Designing a minibinder against MntR

The binder covers a mostly helical patch of the bacterial transcriptional regulator MntR, where aromatic and small nonpolar side chains lie among charged and polar ones.

Target sequence: MEAMSSNLEDYLETIFSLEAQHSEARAKDIADAMGVQRASVTNALQKLSLRGLINYQPYNAVTLTPEGFRTASRIVHRHKVLFDFLHTFLRIRPEIAEDTACKLEHHIDDESLETLTRFARFIMTCPRTGKDWLEAFTRTCNEGDICSDCEGCIRSCLERLDSKCG

Starting minibinder, 67 residues: SKKKRLMRKLRKLLKEAKKKGLEKSGKFRMAERILEIAEEDDDDNEADIHALEYIVDEFEESEEFNQ

Co-folded model of the target and the binder:
Amino acid sequence: MEAMSSNLEDYLETIFSLEAQHSEARAKDIADAMGVQRASVTNALQKLSLRGLINYQPYNAVTLTPEGFRTASRIVHRHKVLFDFLHTFLRIRPEIAEDTACKLEHHIDDESLETLTRFARFIMTCPRTGKDWLEAFTRTCNEGDICSDCEGCIRSCLERLDSKCG
Amino acid sequence: SKKKRLMRKLRKLLKEAKKKGLEKSGKFRMAERILEIAEEDDDDNEADIHALEYIVDEFEESEEFNQ
């Protein structure tokens, strides 16, 4: 099966969200959410239907097939993980994090995403690192009064995290 | 398994939502759809797990469910 364009992935993600909110996605609502004309929506829906990802008939609401649902869920998951990493973990402003997550979600591979998720979760949930990891990391490296070897200090902190997170 | 734990959690949330008369809502119908799809496959399919996590979060954040 040929790779789906980022634009089609955006449509599929939008359909997923509308179905979760209203049980169905209508072409008008998709057009409004995507900020495009109805003609563009119709073209995208035909392509998604040919790929077996949606149930589409003219003048009817759109729903996801099981395959479409699984594909959309993967995209939505990538978006959520990237947004949480950028905004919640790294403290990037939400509008910037949202825009960046939307761009990255179409390109990130599963191995990178899973590893990033595990790293962030480990840091955020370990009692030993505290609740403000980014601040602690910055202080340890930049001030030098706690550690004269920044690389070694970082390595030592990461090793201690392994011993206390269950 | 993680999938089975999430499915059990979602079934409980649906039972509570049904008591509140919310079975006609979009979230309720989507959750039923997610359970149906997840039940078709016993494997810990990543997409099924992600869908379950998504809808459980939606229910727990829902004003309708928490009124």

All structures and binding effects here are computed, and none is measured in a laboratory. Each design applies edits to the parent sequence, meaning the best binder so far.

The first design changes A to G at position 47, in binder helix 3, where alanine rests against target R70. Predicted affinity shows no real departure from the parent sequence, which is kept. Glycine only grazes target R70, S73 and R74, suggesting that the methyl group contributes little.

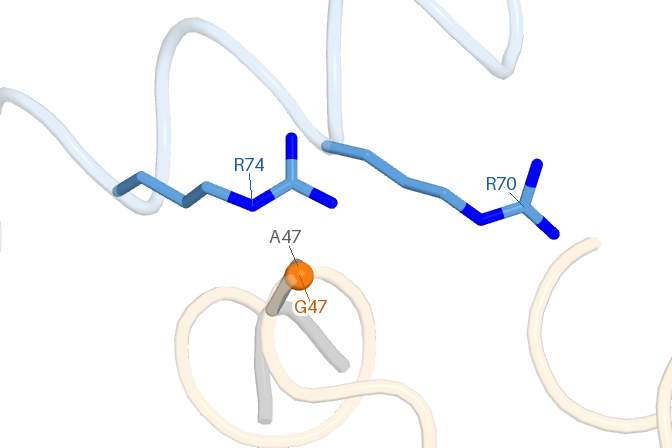
A to G at position 47, with the old side chain gray, the new one orange and target R70 and R74 blue. Here and below, any dashes link polar atoms that lie close in one sampled model; the description keeps to bonds found in a majority of the models.

The next design changes A to R at position 51, also in helix 3, where alanine brushes target F69 and S73. This is probably a better binder, and it becomes the parent sequence. Arginine packs against both residues and hydrogen bonds to S73, which may outweigh its closeness to the positive target R70. Binder E40 also takes over from D48 in a salt bridge with that arginine.

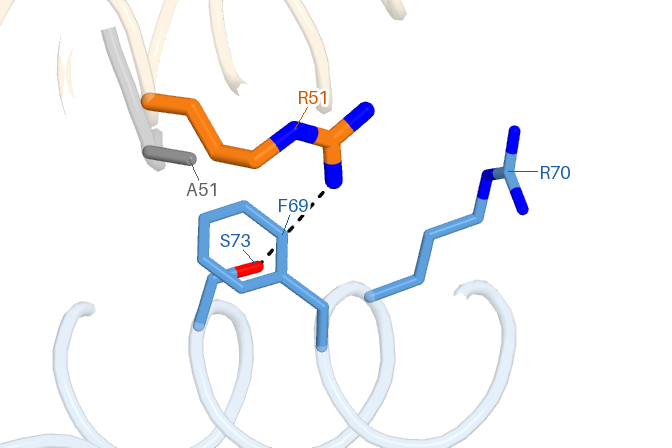
A to R at position 51, beside target F69, R70 and S73.

In helix 2, binder M30 lies against target F16, E19, A20 and F69. When M to F at position 30 is introduced, predicted binding declines sharply, and the edit is dropped. No reliable bound arrangement emerges. The rigid ring may not fit this interface as flexible methionine does.

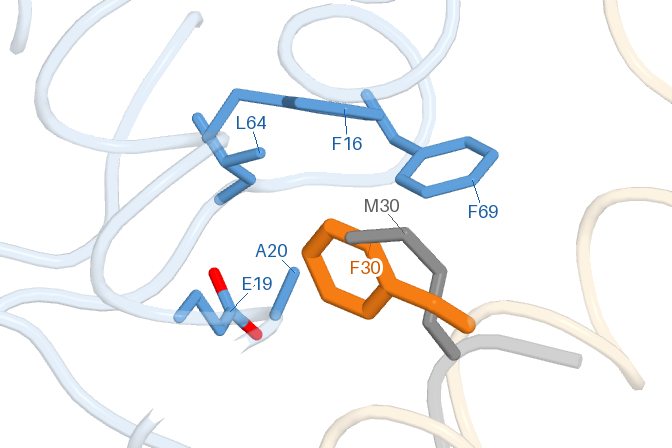
M to F at position 30, among target F16, E19, A20, L64 and F69.

Another design pairs G to P at position 26, in helix 2, with H to Y at position 50, in helix 3. The glycine skims target E19, A20 and S23, while the histidine packs against and hydrogen bonds to target H77. The pair likely makes a much looser binder and is discarded. With no dependable model of the complex, neither edit can be singled out.

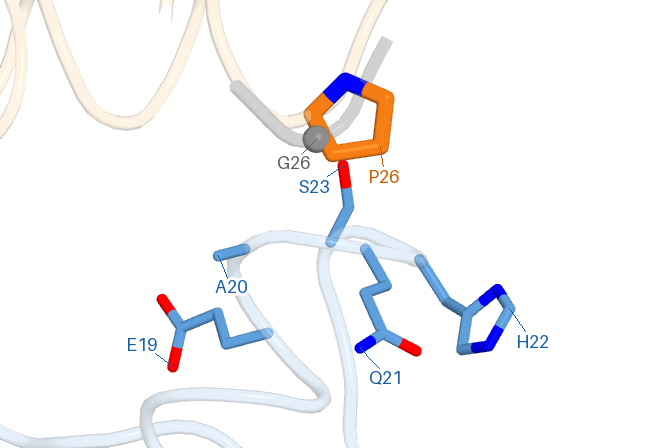
G to P at position 26, near target E19 through S23.

Binder R29, in helix 2, leans on target S23, and binder M30 meets target F16, E19, A20 and F69. Introduce R to H at position 29 with M to A at position 30, and the result is a large predicted decline in binding. The parent sequence stays. The binder cannot be placed with any certainty, perhaps because alanine leaves a gap, though either edit could be responsible.

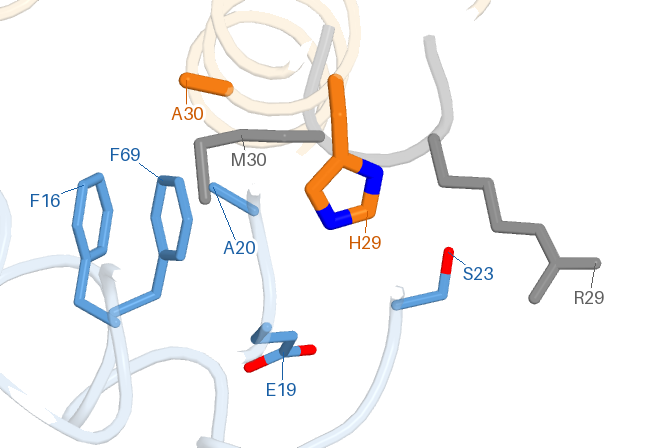
M to A at position 30 and R to H at position 29, with target F16, E19, A20, S23 and F69.

The next design combines M to F at position 30 with H to Y at position 50, replacing the methionine against target F16 and F69 and the histidine bonded to target H77. With these edits, affinity will probably decrease greatly, so neither is kept. Again no trustworthy pose appears, as with the phenylalanine edit alone.

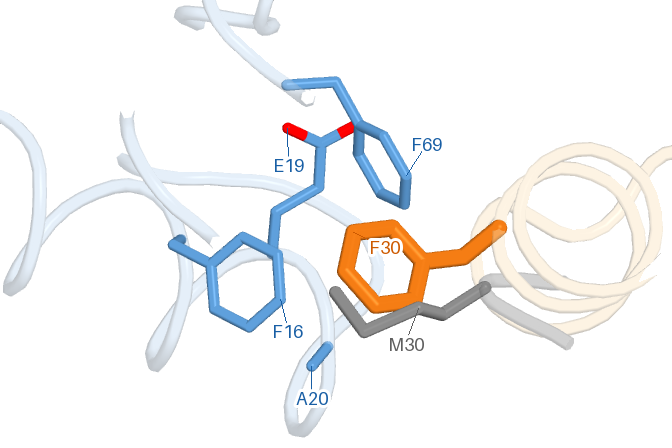
M to F at position 30, with target F16, E19, A20 and F69.

M to F at position 30 now comes with R to G at position 51. The methionine touches target F16, E19, A20 and F69, and the arginine touches target F69 and S73. Predicted affinity improves over the parent sequence, and both edits carry forward. Binder F30 keeps the methionine's partners, G51 scarcely reaches target S73, and binder I37 and A47 gain packing. Because phenylalanine fares badly with R51 present, the two large side chains may compete for room near target F69. The glycine edit is not tested alone, so the gain belongs to the pair.

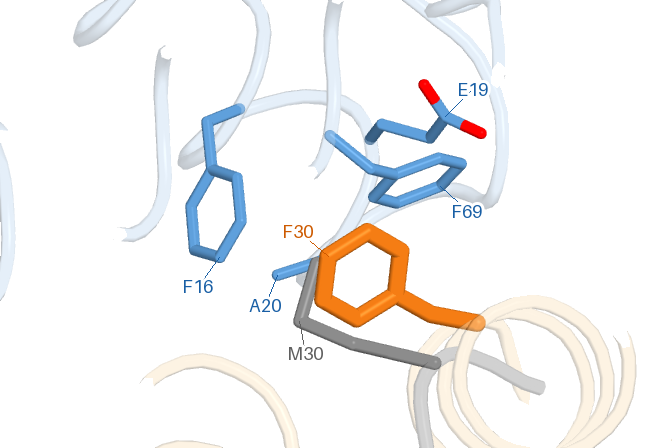
M to F at position 30, facing target F16, E19, A20 and F69.

In helix 2, a design changes R to I at position 33 and E to D at position 40. The arginine hydrogen bonds to the backbone of target L64 and lies against target F69, while the glutamate has no lasting contact. This is probably a far worse binder and is set aside. Isoleucine only grazes target E19, aspartate finds no steady partner, and binder F30 loses its packing with target F69. Losing the arginine is the likelier cause, although it is not isolated.

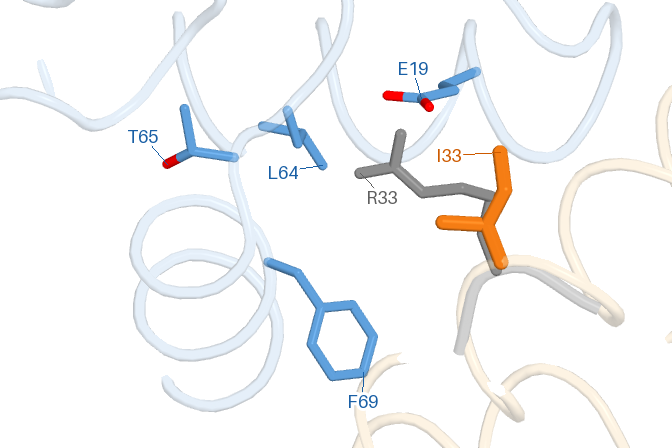
R to I at position 33, near target E19, L64, T65 and F69.

Binder G26 lightly touches the target stretch from E19 to S23. When G to Q at position 26 is introduced, modelled binding declines, and glycine stays. Glutamine packs against target H22 and hydrogen bonds to target S23, so the contacts do not explain the loss.

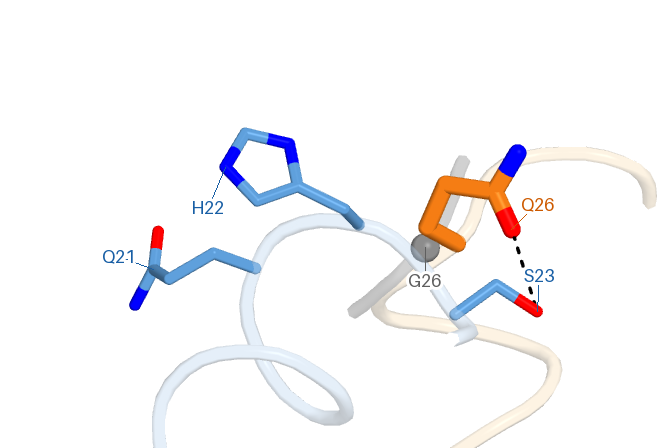
G to Q at position 26, beside target Q21, H22 and S23.

G to P at position 26 replaces the same lightly engaged glycine. It likely makes a tighter binder and joins the parent sequence. Proline settles against target Q21, H22 and S23, and its ring may add packing while stiffening the backbone. Its earlier poor showing comes with a second edit and a different parent sequence, so the benefit may depend on context.

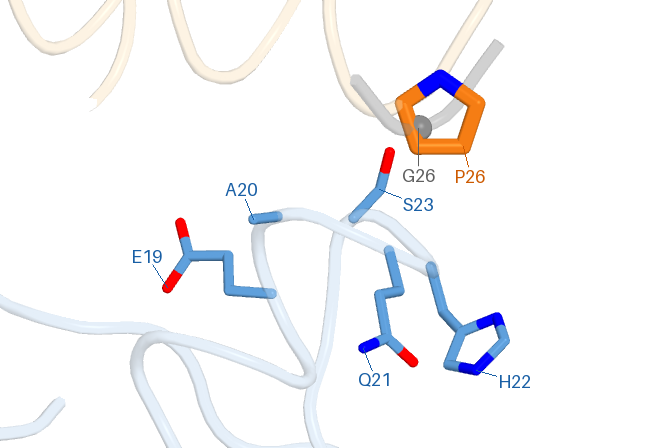
G to P at position 26, along target E19 through S23.

Binder A47 now rests against target R70 and R74. Introduce A to G at position 47, and there is no appreciable shift in predicted binding, so alanine stays. Glycine makes only glancing contacts, while binder D48 gains packing with target R70, possibly compensating.

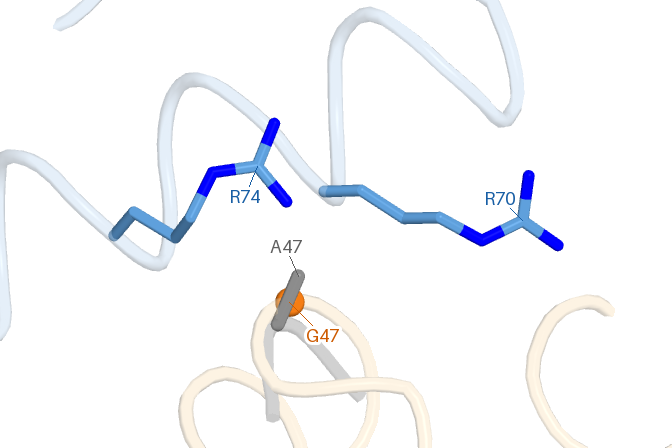
A to G at position 47, beside target R70 and R74.

H to Y at position 50 replaces a histidine that lies against target S73, R74 and H77 and hydrogen bonds to H77. Affinity will probably stay about level, and the edit is not adopted. Tyrosine keeps the packing without the hydrogen bond, suggesting that a ring suffices in this parent sequence.

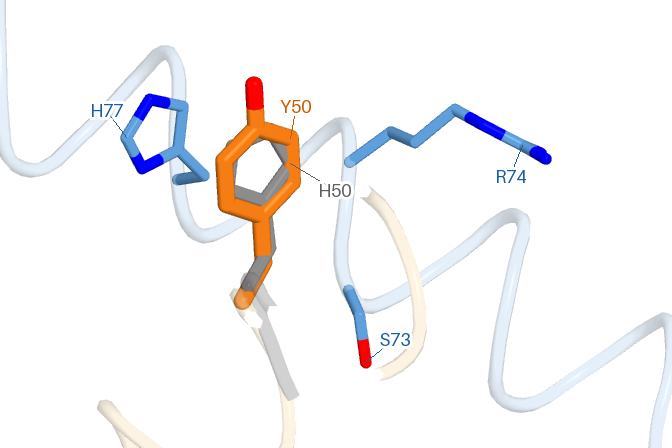
H to Y at position 50, with target S73, R74 and H77.

Another design changes F to V at position 30 and G to T at position 51. The phenylalanine covers target F16, E19, A20 and F69, and the glycine skims target S73. Predicted affinity falls far below that of the parent sequence, which is kept. Valine packs only against target F16, threonine hardly meets S73, and the binder shifts, bringing its Y54 and E58 to target K80. Valine may be too short to span the patch, though threonine could also contribute.

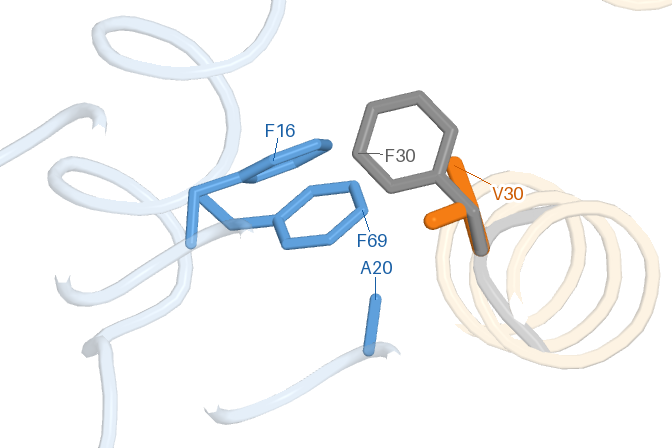
F to V at position 30, with the old binder laid onto the new pose beside target F16, A20 and F69.

Next come N to D at position 45, in a binder loop, and A to G at position 47. The asparagine brushes target R70, and the alanine rests against target R70 and R74. This is probably a neutral change and is not carried forward. Aspartate forms a salt bridge with target R74 while glycine gives up packing. These effects may cancel, or both may be small.

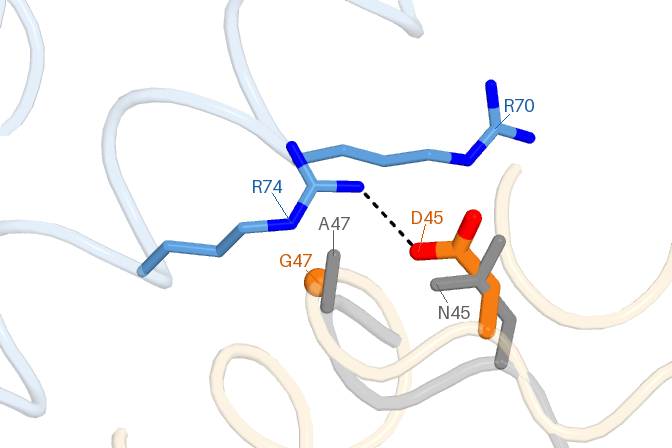
A to G at position 47 and N to D at position 45, near target R70 and R74.

Binder I37, in helix 2, sits against target P66 and F69, while binder E53, in helix 3, grazes target H77. When I to V at position 37 and E to I at position 53 are introduced, predicted binding declines, and both are dropped. Valine keeps those partners and adds target R70, but I53 makes no steady contact and binder H50 loses its hydrogen bond to target H77. That bond seems dispensable in the tyrosine design, so the cause is unclear.

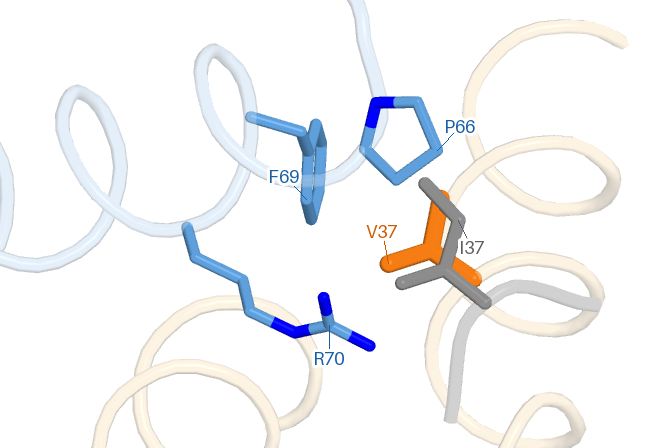
I to V at position 37, with target P66, F69 and R70.

N to D at position 45, on its own, replaces the loop asparagine that brushes target R70. It likely makes the binder neither tighter nor looser, and the parent sequence stands. Aspartate only skims target R70 and R74, suggesting that its earlier salt bridge is not a dependable anchor.

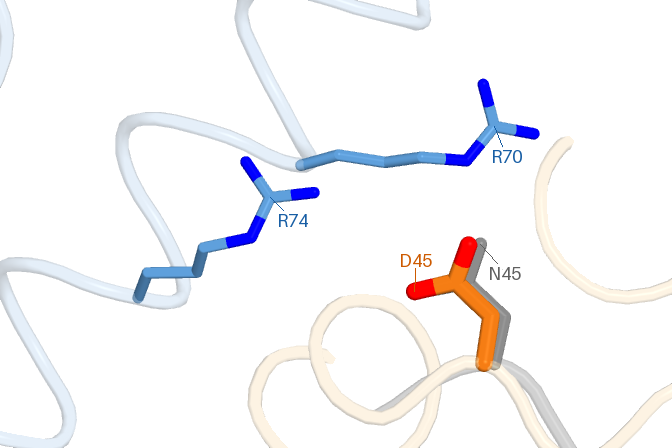
N to D at position 45, beside target R70 and R74.

The best design overall carries G to P at position 26, M to F at position 30 and A to G at position 51. It is predicted to bind far better than the start, in a well-defined pose.

Final sequence: SKKKRLMRKLRKLLKEAKKKGLEKSPKFRFAERILEIAEEDDDDNEADIHGLEYIVDEFEESEEFNQ

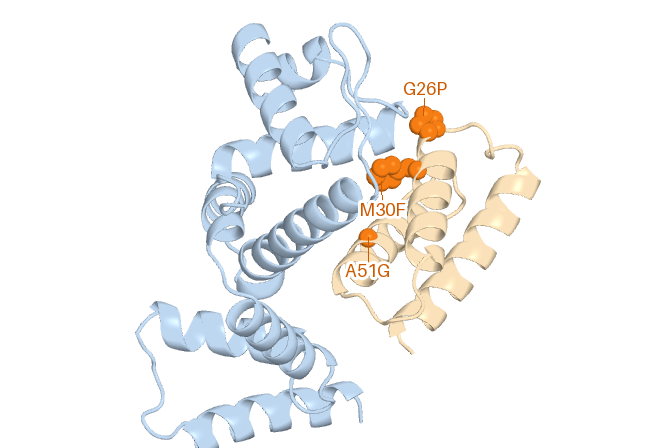
The whole final complex, with MntR pale blue, the binder pale orange and the side chains that differ from the start as orange spheres.

The predictions favor a binder whose helix 2 places proline at position 26 against target Q21 to S23 and a large hydrophobic side chain at position 30 across target F16, E19, A20 and F69. Phenylalanine suits that role when paired with glycine at position 51. Binder R33 supplies a salt bridge to target E19 and a hydrogen bond to the target L64 backbone, and it joins binder I34 and I37 around target F69. From helix 3, D48 pairs with target R70, a histidine or tyrosine ring at position 50 covers target S73, R74 and H77, and Y54 meets target F16 and V76. Binder I34, D48 and Y54 are never edited, so their roles rest on modelled contacts alone.

The edits tried at binder positions 45 and 47 make little predicted difference. The predictions disfavor glutamine at position 26 and phenylalanine at 30 alongside arginine at 51. On the weaker evidence of paired edits, they also disfavor a small side chain at 30, the loss of arginine at 33, and valine at 37 together with isoleucine at 53.